# Reading the interface of a minibinder and a CDC27 family protein

The surface this binder covers is built from short helices and loops, with greasy side chains lying beside charged and polar ones. It belongs to a CDC27 family protein from an unclassified Mesorhizobium, possibly just one domain of it.

Target sequence: LNPYFPDVLLHFQALALFQLGRYEEAVDLLMQRLARNAVTDVSRALLAASYGYLGRLEEARAAWQDLLRVNPDYSLEYRRKVLPYKNPADFEIMVDGLRKAGLVQ

Starting binder, 84 residues: QKMSKDEIIEEILDLLENMGSKSPKEYKKKIKRFAKRFPESNFKKYSKELLKLAKKFSPELAEELEVVIKQIEDKYEELEKEKQ

Here is the predicted structure of the unmutated complex.
């Protein structure tokens, strides 16, 4: 089967776990995705936020730097504006993880 | 090359992932390329199947997919009007 089909599903599975506060399990799935997809930006943001909640701050910074490497134009404000309204609180939970890691204001 | 269910599903999921992470111009180009590459009938069939699966997996994922699917539908409609 196409090796790229299941990799994007790993992101959405990790997001569900992240929303439940199961950050170590989310990290595991995101690392599995990154092994198969070197260019994803949204999974790197979620990974950095997950590390932020786990207090793994150096790993959070590394994930964030990799995000900016693959997408220098990544913008939390733009993501916030274009994401469906039904997820605004979930998006802010991720942003709070990034704050815990000292990556955003 | 013969289009497949997997290709359409993968491209819809790719569009969802890129919504808001790529510039509006780049995202709109991806939408246009999708609508020119795949027949609308195949898109309608496989997007319906994808939504059914997504609703069982995650209602939030299904809602996000509906946004992308609507954008693709609008692009097909736009391209049909340009032929007239």
């Amino acid at each position: 089967l196409n090796p790229y089909f299941p990799d994007v599903l790993l992101h959405f599975q990790a997001l569900a776990l992240f929303q439940l506060g199961r950050y170590e399990e989310a990290v595991d799935l995101l690392m599995q995705r990154l092994a198969r997809n070197a260019v994803t930006d949204v999974s790197r943001a979620l990974l950095a936020a997950s590390y932020g909640y786990l207090g793994r701050l150096e790993e959070a910074r590394a994930a964030w730097q990799d995000l900016l490497r693959v997408n220098p134009d990544y913008s939390l404000e733009y993501r916030r504006k274009v994401l469906p309204y039904k997820n605004p609180a979930d998006f802010e939970i991720m942003v709070d993880g990034l704050r815990k890691a000292g990556l955003v204001q | 090359q013969k289009m497949s269910k997997d290709e359409i599903i993968e491209e819809i999921l790719d569009l969802l992932e890129n919504m808001g992470s790529k510039s509006p111009k780049e995202y709109k180009k991806k939408i246009k390329r999708f609508a020119k590459r795949f027949p609308e009938s195949n898109f309608k069939k496989y997007s319906k199947e994808l939504l059914k699966l997504a609703k069982k997996f995650s209602p939030e994922l299904a809602e996000e997919l509906e946004v992308v699917i609507k954008q693709i539908e609008d692009k097909y409609e736009e391209l049909e009007k340009e032929k007239q």

Every structure and binding outcome here is computed rather than measured. Each variant changes the binder of the best design so far and is compared with that design.

## Variant 1

Q: Binder Gly20, in a loop, grazes target Tyr78, Arg79 and Val82. Is Gly20Leu predicted to bind less well?

A: Yes, less well, and no reliable pose emerges. Leucine may crowd the loop or restrict a bend that glycine allows.

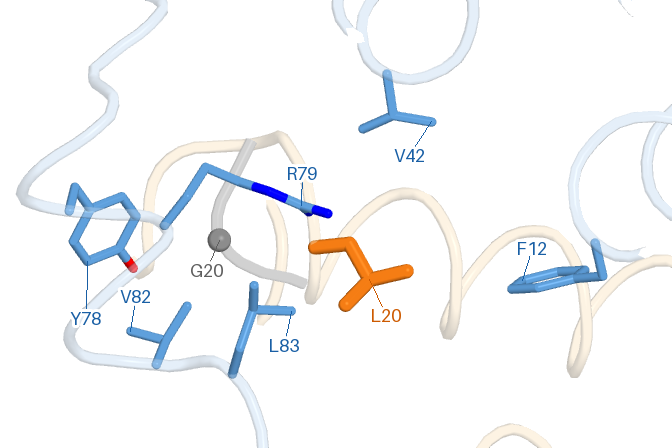
Gly20Leu overlaid on the earlier pose near target Tyr78, Arg79 and Val82, with the old side chain gray, the new one orange and target residues blue. In every panel, a dashed line is a polar contact in that particular model; the text goes by what most predictions agree on, which may be fewer bonds.

## Variant 2

Q: Binder Ser21 hydrogen-bonds to target Asp41 and, through backbone, Asn71. Leu61 touches target Phe12, and Glu63 forms a salt bridge with target Lys86. Does Ser21Tyr + Leu61Met + Glu63Tyr improve predicted binding?

A: No, it makes it far worse, leaving the pose uncertain. A crowded loop or a lost charge pair could be responsible.

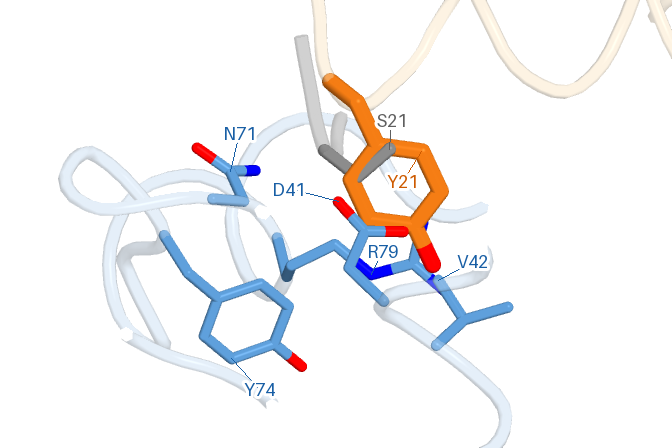
Ser21Tyr overlaid on the earlier pose near target Asp41, Asn71 and Arg79.

## Variant 3

Q: Besides Ser21 and its hydrogen bonds, the binder has Phe57 brushing target Phe12 and Glu60 brushing target Asn87. Were it to carry Ser21Asp + Phe57Val + Glu60Asn, how would it fare?

A: Likely far worse, with no dependable pose. Aspartate might repel target Asp41, though the other changes could contribute.

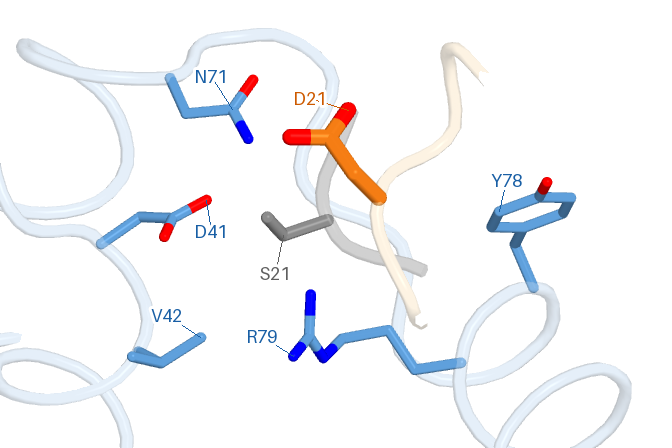
Ser21Asp near target Asp41, Asn71 and Arg79.

## Variant 4

Q: Binder Glu64, on helix 4, rests against target Pro84 and hydrogen-bonds to target Asn87. Is predicted binding enhanced by Glu64Tyr?

A: Yes, greatly, and this becomes the best design so far. The pose shifts, and Tyr64 meets target Phe12, Leu83 and Pro84. An aromatic ring probably suits this greasy patch better than a carboxylate. Binder Met19 also reaches target Leu83, while binder Glu17 leaves target Thr40 and Val42.

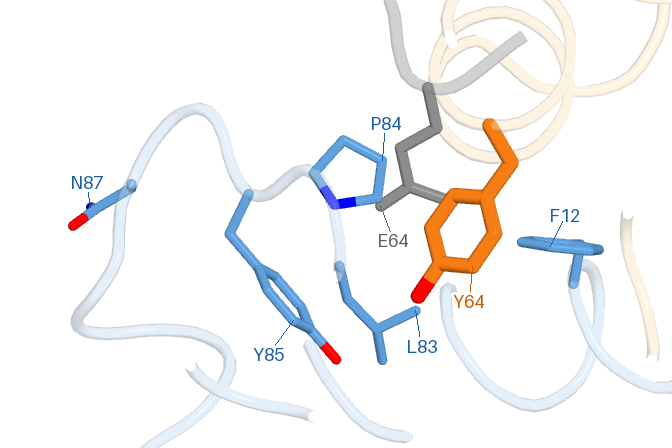
Glu64Tyr beside target Phe12, Leu83 and Pro84.

## Variant 5

Q: Binder Leu16, on helix 1, lies against target Phe12. How is predicted binding affected by Leu16Arg?

A: Very negatively, and the pose becomes unreliable. Burying a charge in this hydrophobic contact is probably costly.

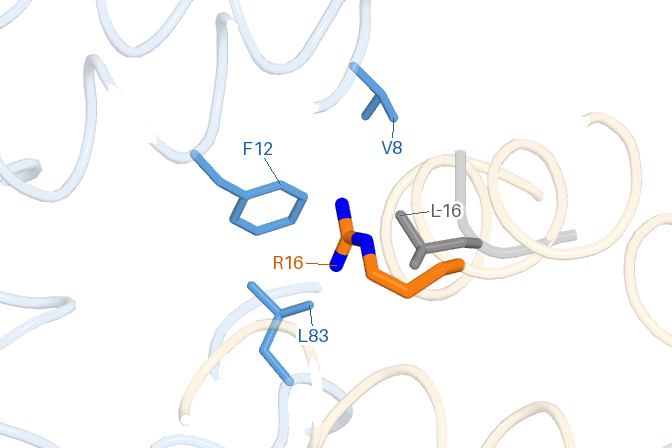
Leu16Arg near target Val8, Phe12 and Leu83.

## Variant 6

Q: Binder Ser21 now hydrogen-bonds to target Arg79 as well as Asp41 and Asn71. Is Ser21His predicted to bind less well?

A: Yes, much less well. Histidine keeps the bonds to Asp41 and Asn71 but loses Arg79, and binder Met19 leaves target Leu83. Serine's small hydroxyl seems better able to link these partners.

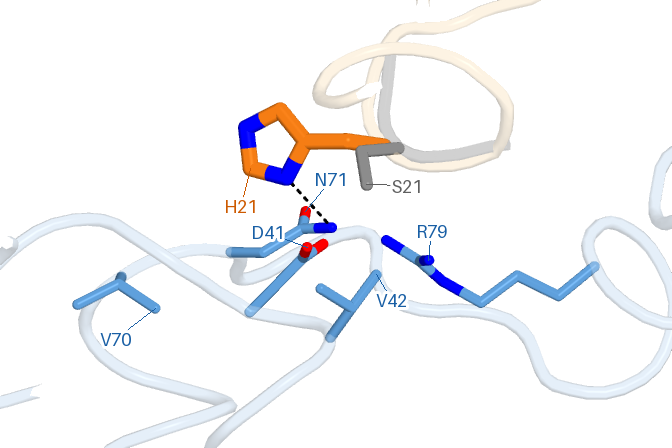
Ser21His among target Asp41, Asn71 and Arg79.

## Variant 7

Q: Binder Glu17 forms a salt bridge with target Arg33, while Leu65 has no lasting target contact. Does Glu17Asp + Leu65Val improve predicted binding?

A: Yes, and both changes carry forward. Asp17 keeps the bridge, though it sits near the like charge of target Asp7, and Val65 stays off the target. Binder Leu13 trades target Phe5 for Pro6 and Val8, binder Leu50 and Leu53 also leave Phe5, and binder Phe57 gains target Gln13. This resettling may explain the gain, but neither change can be credited alone.

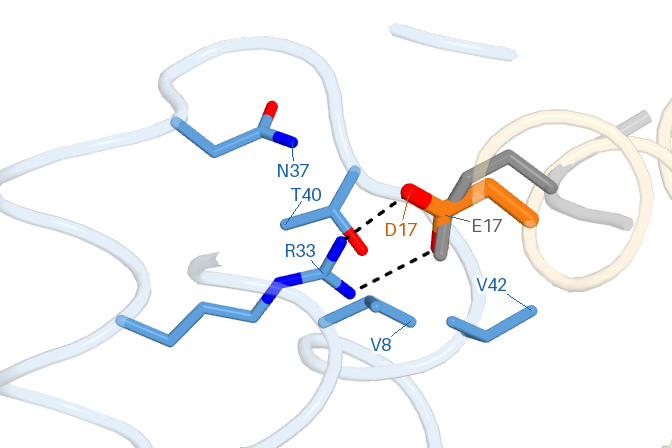
Glu17Asp near target Val8 and Arg33.

## Variant 8

Q: Binder Asp6 has no persistent contact with the target. Were the binder to carry Asp6Gln, how would it fare?

A: Likely on par, so the change is not kept. Gln6 also stays clear of the target, which probably explains the indifference.

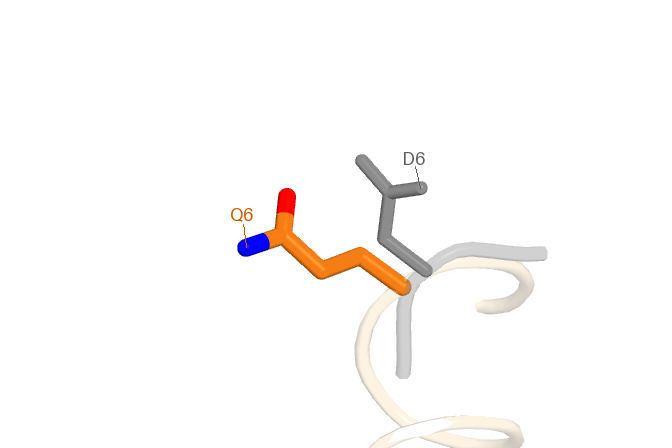
Asp6Gln, with no target residue near enough to draw.

## Variant 9

Q: Binder Met19 leans on target Pro84, and Gly20 skims target Tyr78, Arg79 and Val82. Is predicted binding enhanced by Met19Tyr + Gly20Trp?

A: No, it is greatly diminished. Tyr19 moves to target Val82, hydrogen-bonding to its backbone, and Trp20 spreads over target Arg79, Val82, Leu83 and Pro84. Yet binder Leu61 loses target Leu9, so the bulkier loop may unseat packing elsewhere.

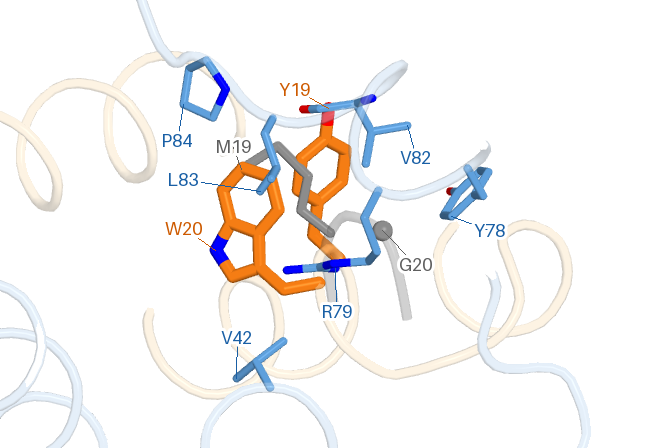
Met19Tyr + Gly20Trp beside target Arg79, Val82, Leu83 and Pro84.

## Variant 10

Q: Binder Pro24, on helix 2, sits against target Tyr78. How is predicted binding affected by Pro24Glu?

A: It isn't, really, and the change is set aside. Glu24 makes a backbone hydrogen bond with Tyr78, apparently an even exchange for proline's packing.

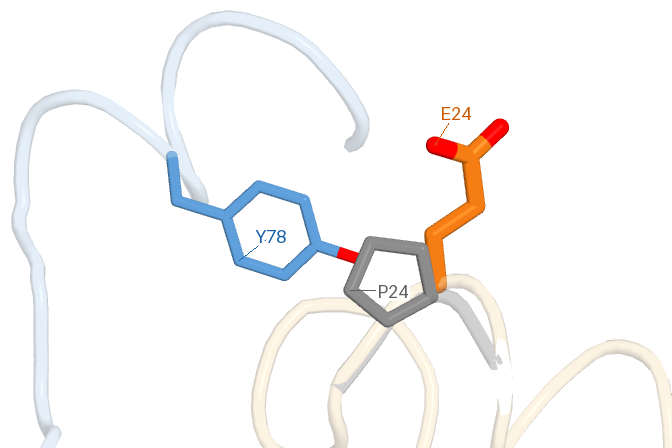
Pro24Glu beside target Tyr78.

## Variant 11

Q: Binder Leu13 touches target Pro6 and Val8, and Gly20 still only skims the target. Is Leu13Trp + Gly20Val predicted to bind less well?

A: Yes, far less well. Trp13 swaps target Val8 for Leu9. Val20 touches target Leu83 and makes a backbone hydrogen bond with target Arg79, but binder Ser21 loses its own bond to Arg79. A side chain at position 20 may disturb the loop, though tryptophan could share the blame.

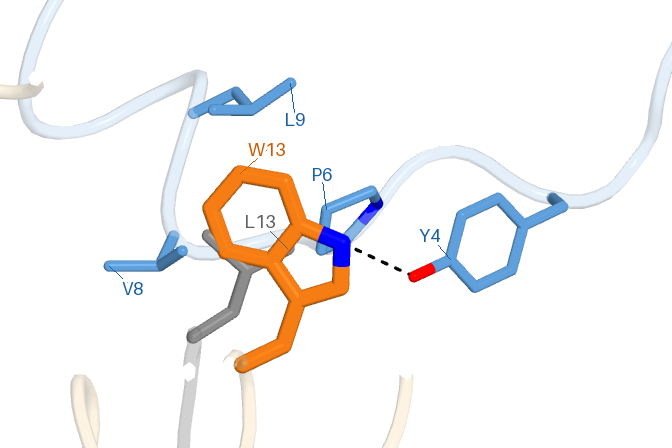
Leu13Trp near target Pro6, Val8 and Leu9.

## Variant 12

Q: Binder Phe57, on helix 3, nestles against target Phe5, Leu9 and Gln13. Does Phe57Met improve predicted binding?

A: No, it makes it worse. Methionine keeps those partners, but binder Glu60 loses target Phe12 and binder Ser21 loses target Asn71. A rigid ring may seat the binder better than a flexible chain.

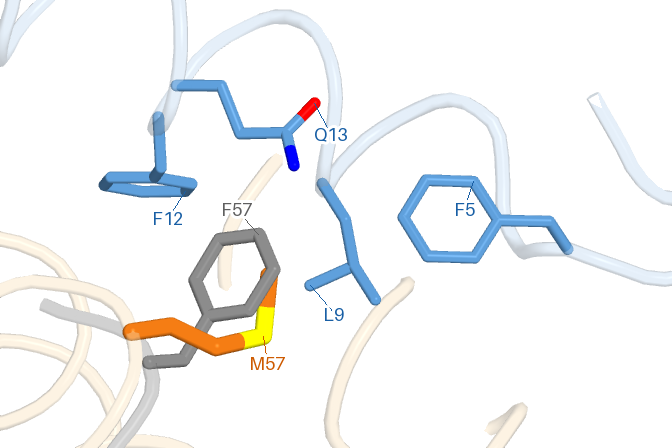
Phe57Met against target Phe5, Leu9 and Gln13.

## Variant 13

Q: With Phe57 still against target Phe5, Leu9 and Gln13, how would the binder fare were it to carry Phe57Gly?

A: Likely far worse. Gly57 hardly reaches target Leu9, and binder Leu13, Glu60 and Leu61 lose some packing. Binder Lys5 and Ile9 find target Tyr4, evidently without making up the loss. Glycine probably leaves a hollow and may weaken the helix.

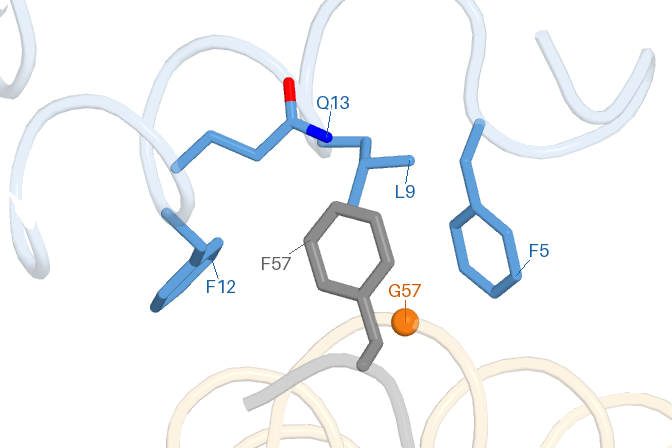
Phe57Gly facing target Phe5, Leu9 and Gln13.

## Variant 14

Q: Binder Pro24 touches target Tyr78, Glu60 touches target Phe12 and Leu15, and Leu61 touches target Leu9 and Phe12. Is predicted binding enhanced by Pro24Glu + Glu60Leu + Leu61Met?

A: No, it is essentially unaltered, and the changes are dropped. Glu24 stays with target Tyr78, Leu60 meets target Leu15 and Tyr85, and Met61 keeps leucine's partners. These positions appear to have some latitude.

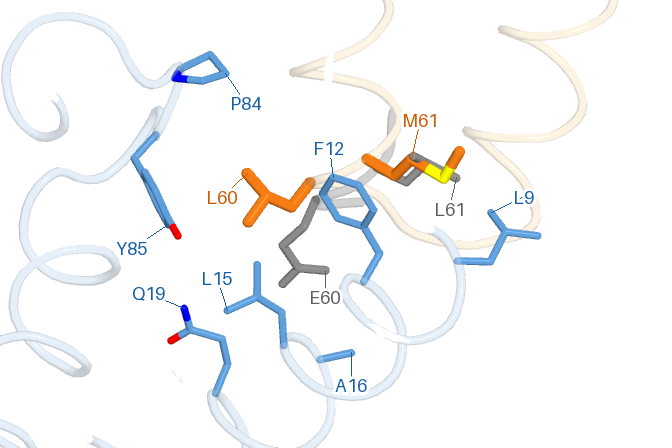
Glu60Leu + Leu61Met near target Leu9, Phe12, Leu15 and Tyr85.

## Variant 15

Q: Binder Asp6 is off the interface, Pro24 touches target Tyr78, and Val67 touches target Pro84. How is predicted binding affected by Asp6Gln + Pro24Glu + Val67Ala?

A: Positively, making this the best design so far. Gln6 remains off the target, Glu24 lies against Tyr78 with a backbone hydrogen bond, and Ala67 still meets Pro84. Binder Glu66 gains a salt bridge with target Lys86, and binder Glu60 moves from target Phe12 to Ala16.

The first two changes are each neutral alone, which hints that the smaller alanine lets helix 4 settle. Val67Ala is untested alone, however, so the gain belongs to the combination.

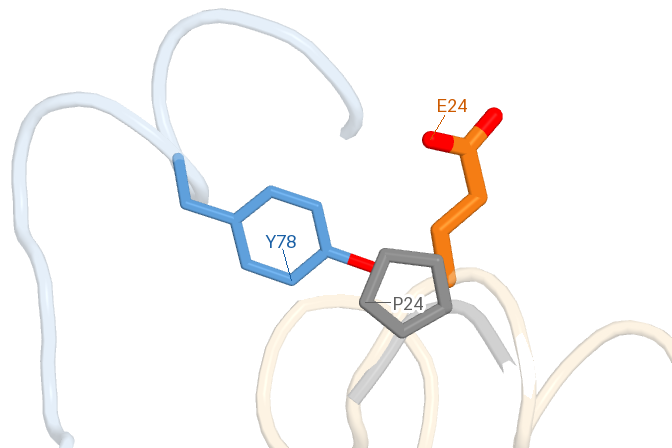
Pro24Glu against target Tyr78.

## Variant 16

Q: Binder Ile9 has no steady partner. Asp17 pairs with target Arg33, close to target Val8 and Asp7, and Ser21 hydrogen-bonds to target Asp41 and Arg79. Is Ile9Val + Asp17Leu + Ser21Asn predicted to bind less well?

A: Yes, far less well, with no trustworthy pose. Leucine cannot form the salt bridge, and asparagine may not fit serine's space, but their effects cannot be separated.

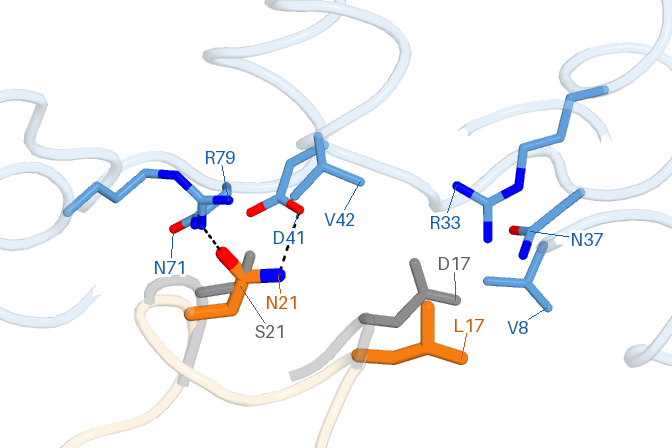
Asp17Leu + Ser21Asn near target Arg33, Asp41 and Arg79.

## Variant 17

Q: Binder Lys5 has no stable target contact, Lys22 makes a backbone hydrogen bond with target Tyr78, and Glu63 touches target Lys86. Does Lys5Ala + Lys22Glu + Glu63Asp improve predicted binding?

A: No, it is roughly neutral, and the changes are not kept. Ala5 stays clear, Glu22 only brushes Tyr78, and Asp63 forms a salt bridge with Lys86. Gains and losses may cancel.

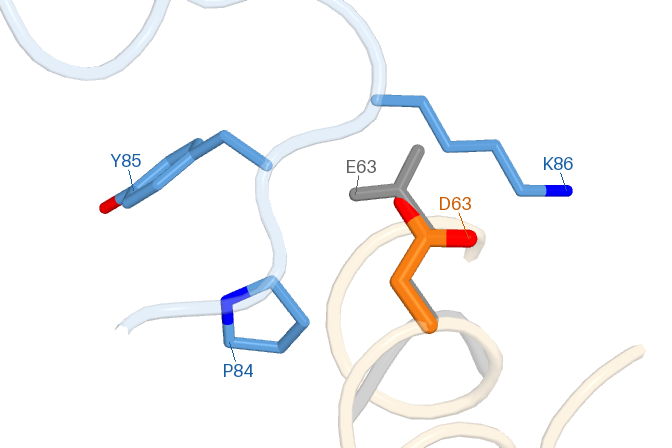
Glu63Asp beside target Lys86.

## What this target wants

The best design overall is variant 15, which carries Asp6Gln + Glu17Asp + Pro24Glu + Glu64Tyr + Leu65Val + Val67Ala. It is predicted to bind far better than the starting binder, and its interface is modelled with confidence.

Final binder: QKMSKQEIIEEILDLLDNMGSKSEKEYKKKIKRFAKRFPESNFKKYSKELLKLAKKFSPELAEYVEAVIKQIEDKYEELEKEKQ

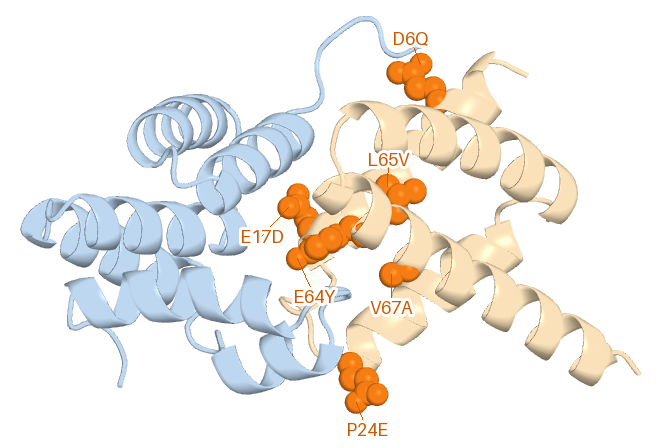
The final complex, with the target pale blue, the binder pale orange and side chains that differ from the start as orange spheres.

The predictions favor a hydrophobic center around target Phe12, made by binder Leu16, Phe57, Leu61 and Tyr64. Tyrosine at 64, also reaching target Leu83 and Pro84, gives the clearest single gain. At 57, phenylalanine outperforms methionine and especially glycine. Binder Leu13 extends the packing to target Pro6 and Val8, while Met19 and a small Ala67 meet target Pro84.

Around that center, they favor a compact binder loop, with glycine at 20 and serine at 21 linking target Asp41 and Arg79. The best design also has acidic side chains at 17 and 66, facing target Arg33 and Lys86. Binder positions 6 and 24 tolerate the changes tried.

The predictions disfavor arginine at 16, loss of the ring at 57, and larger residues at 20 or 21. Every variant that enlarges either loop position fares worse, even when it adds contacts.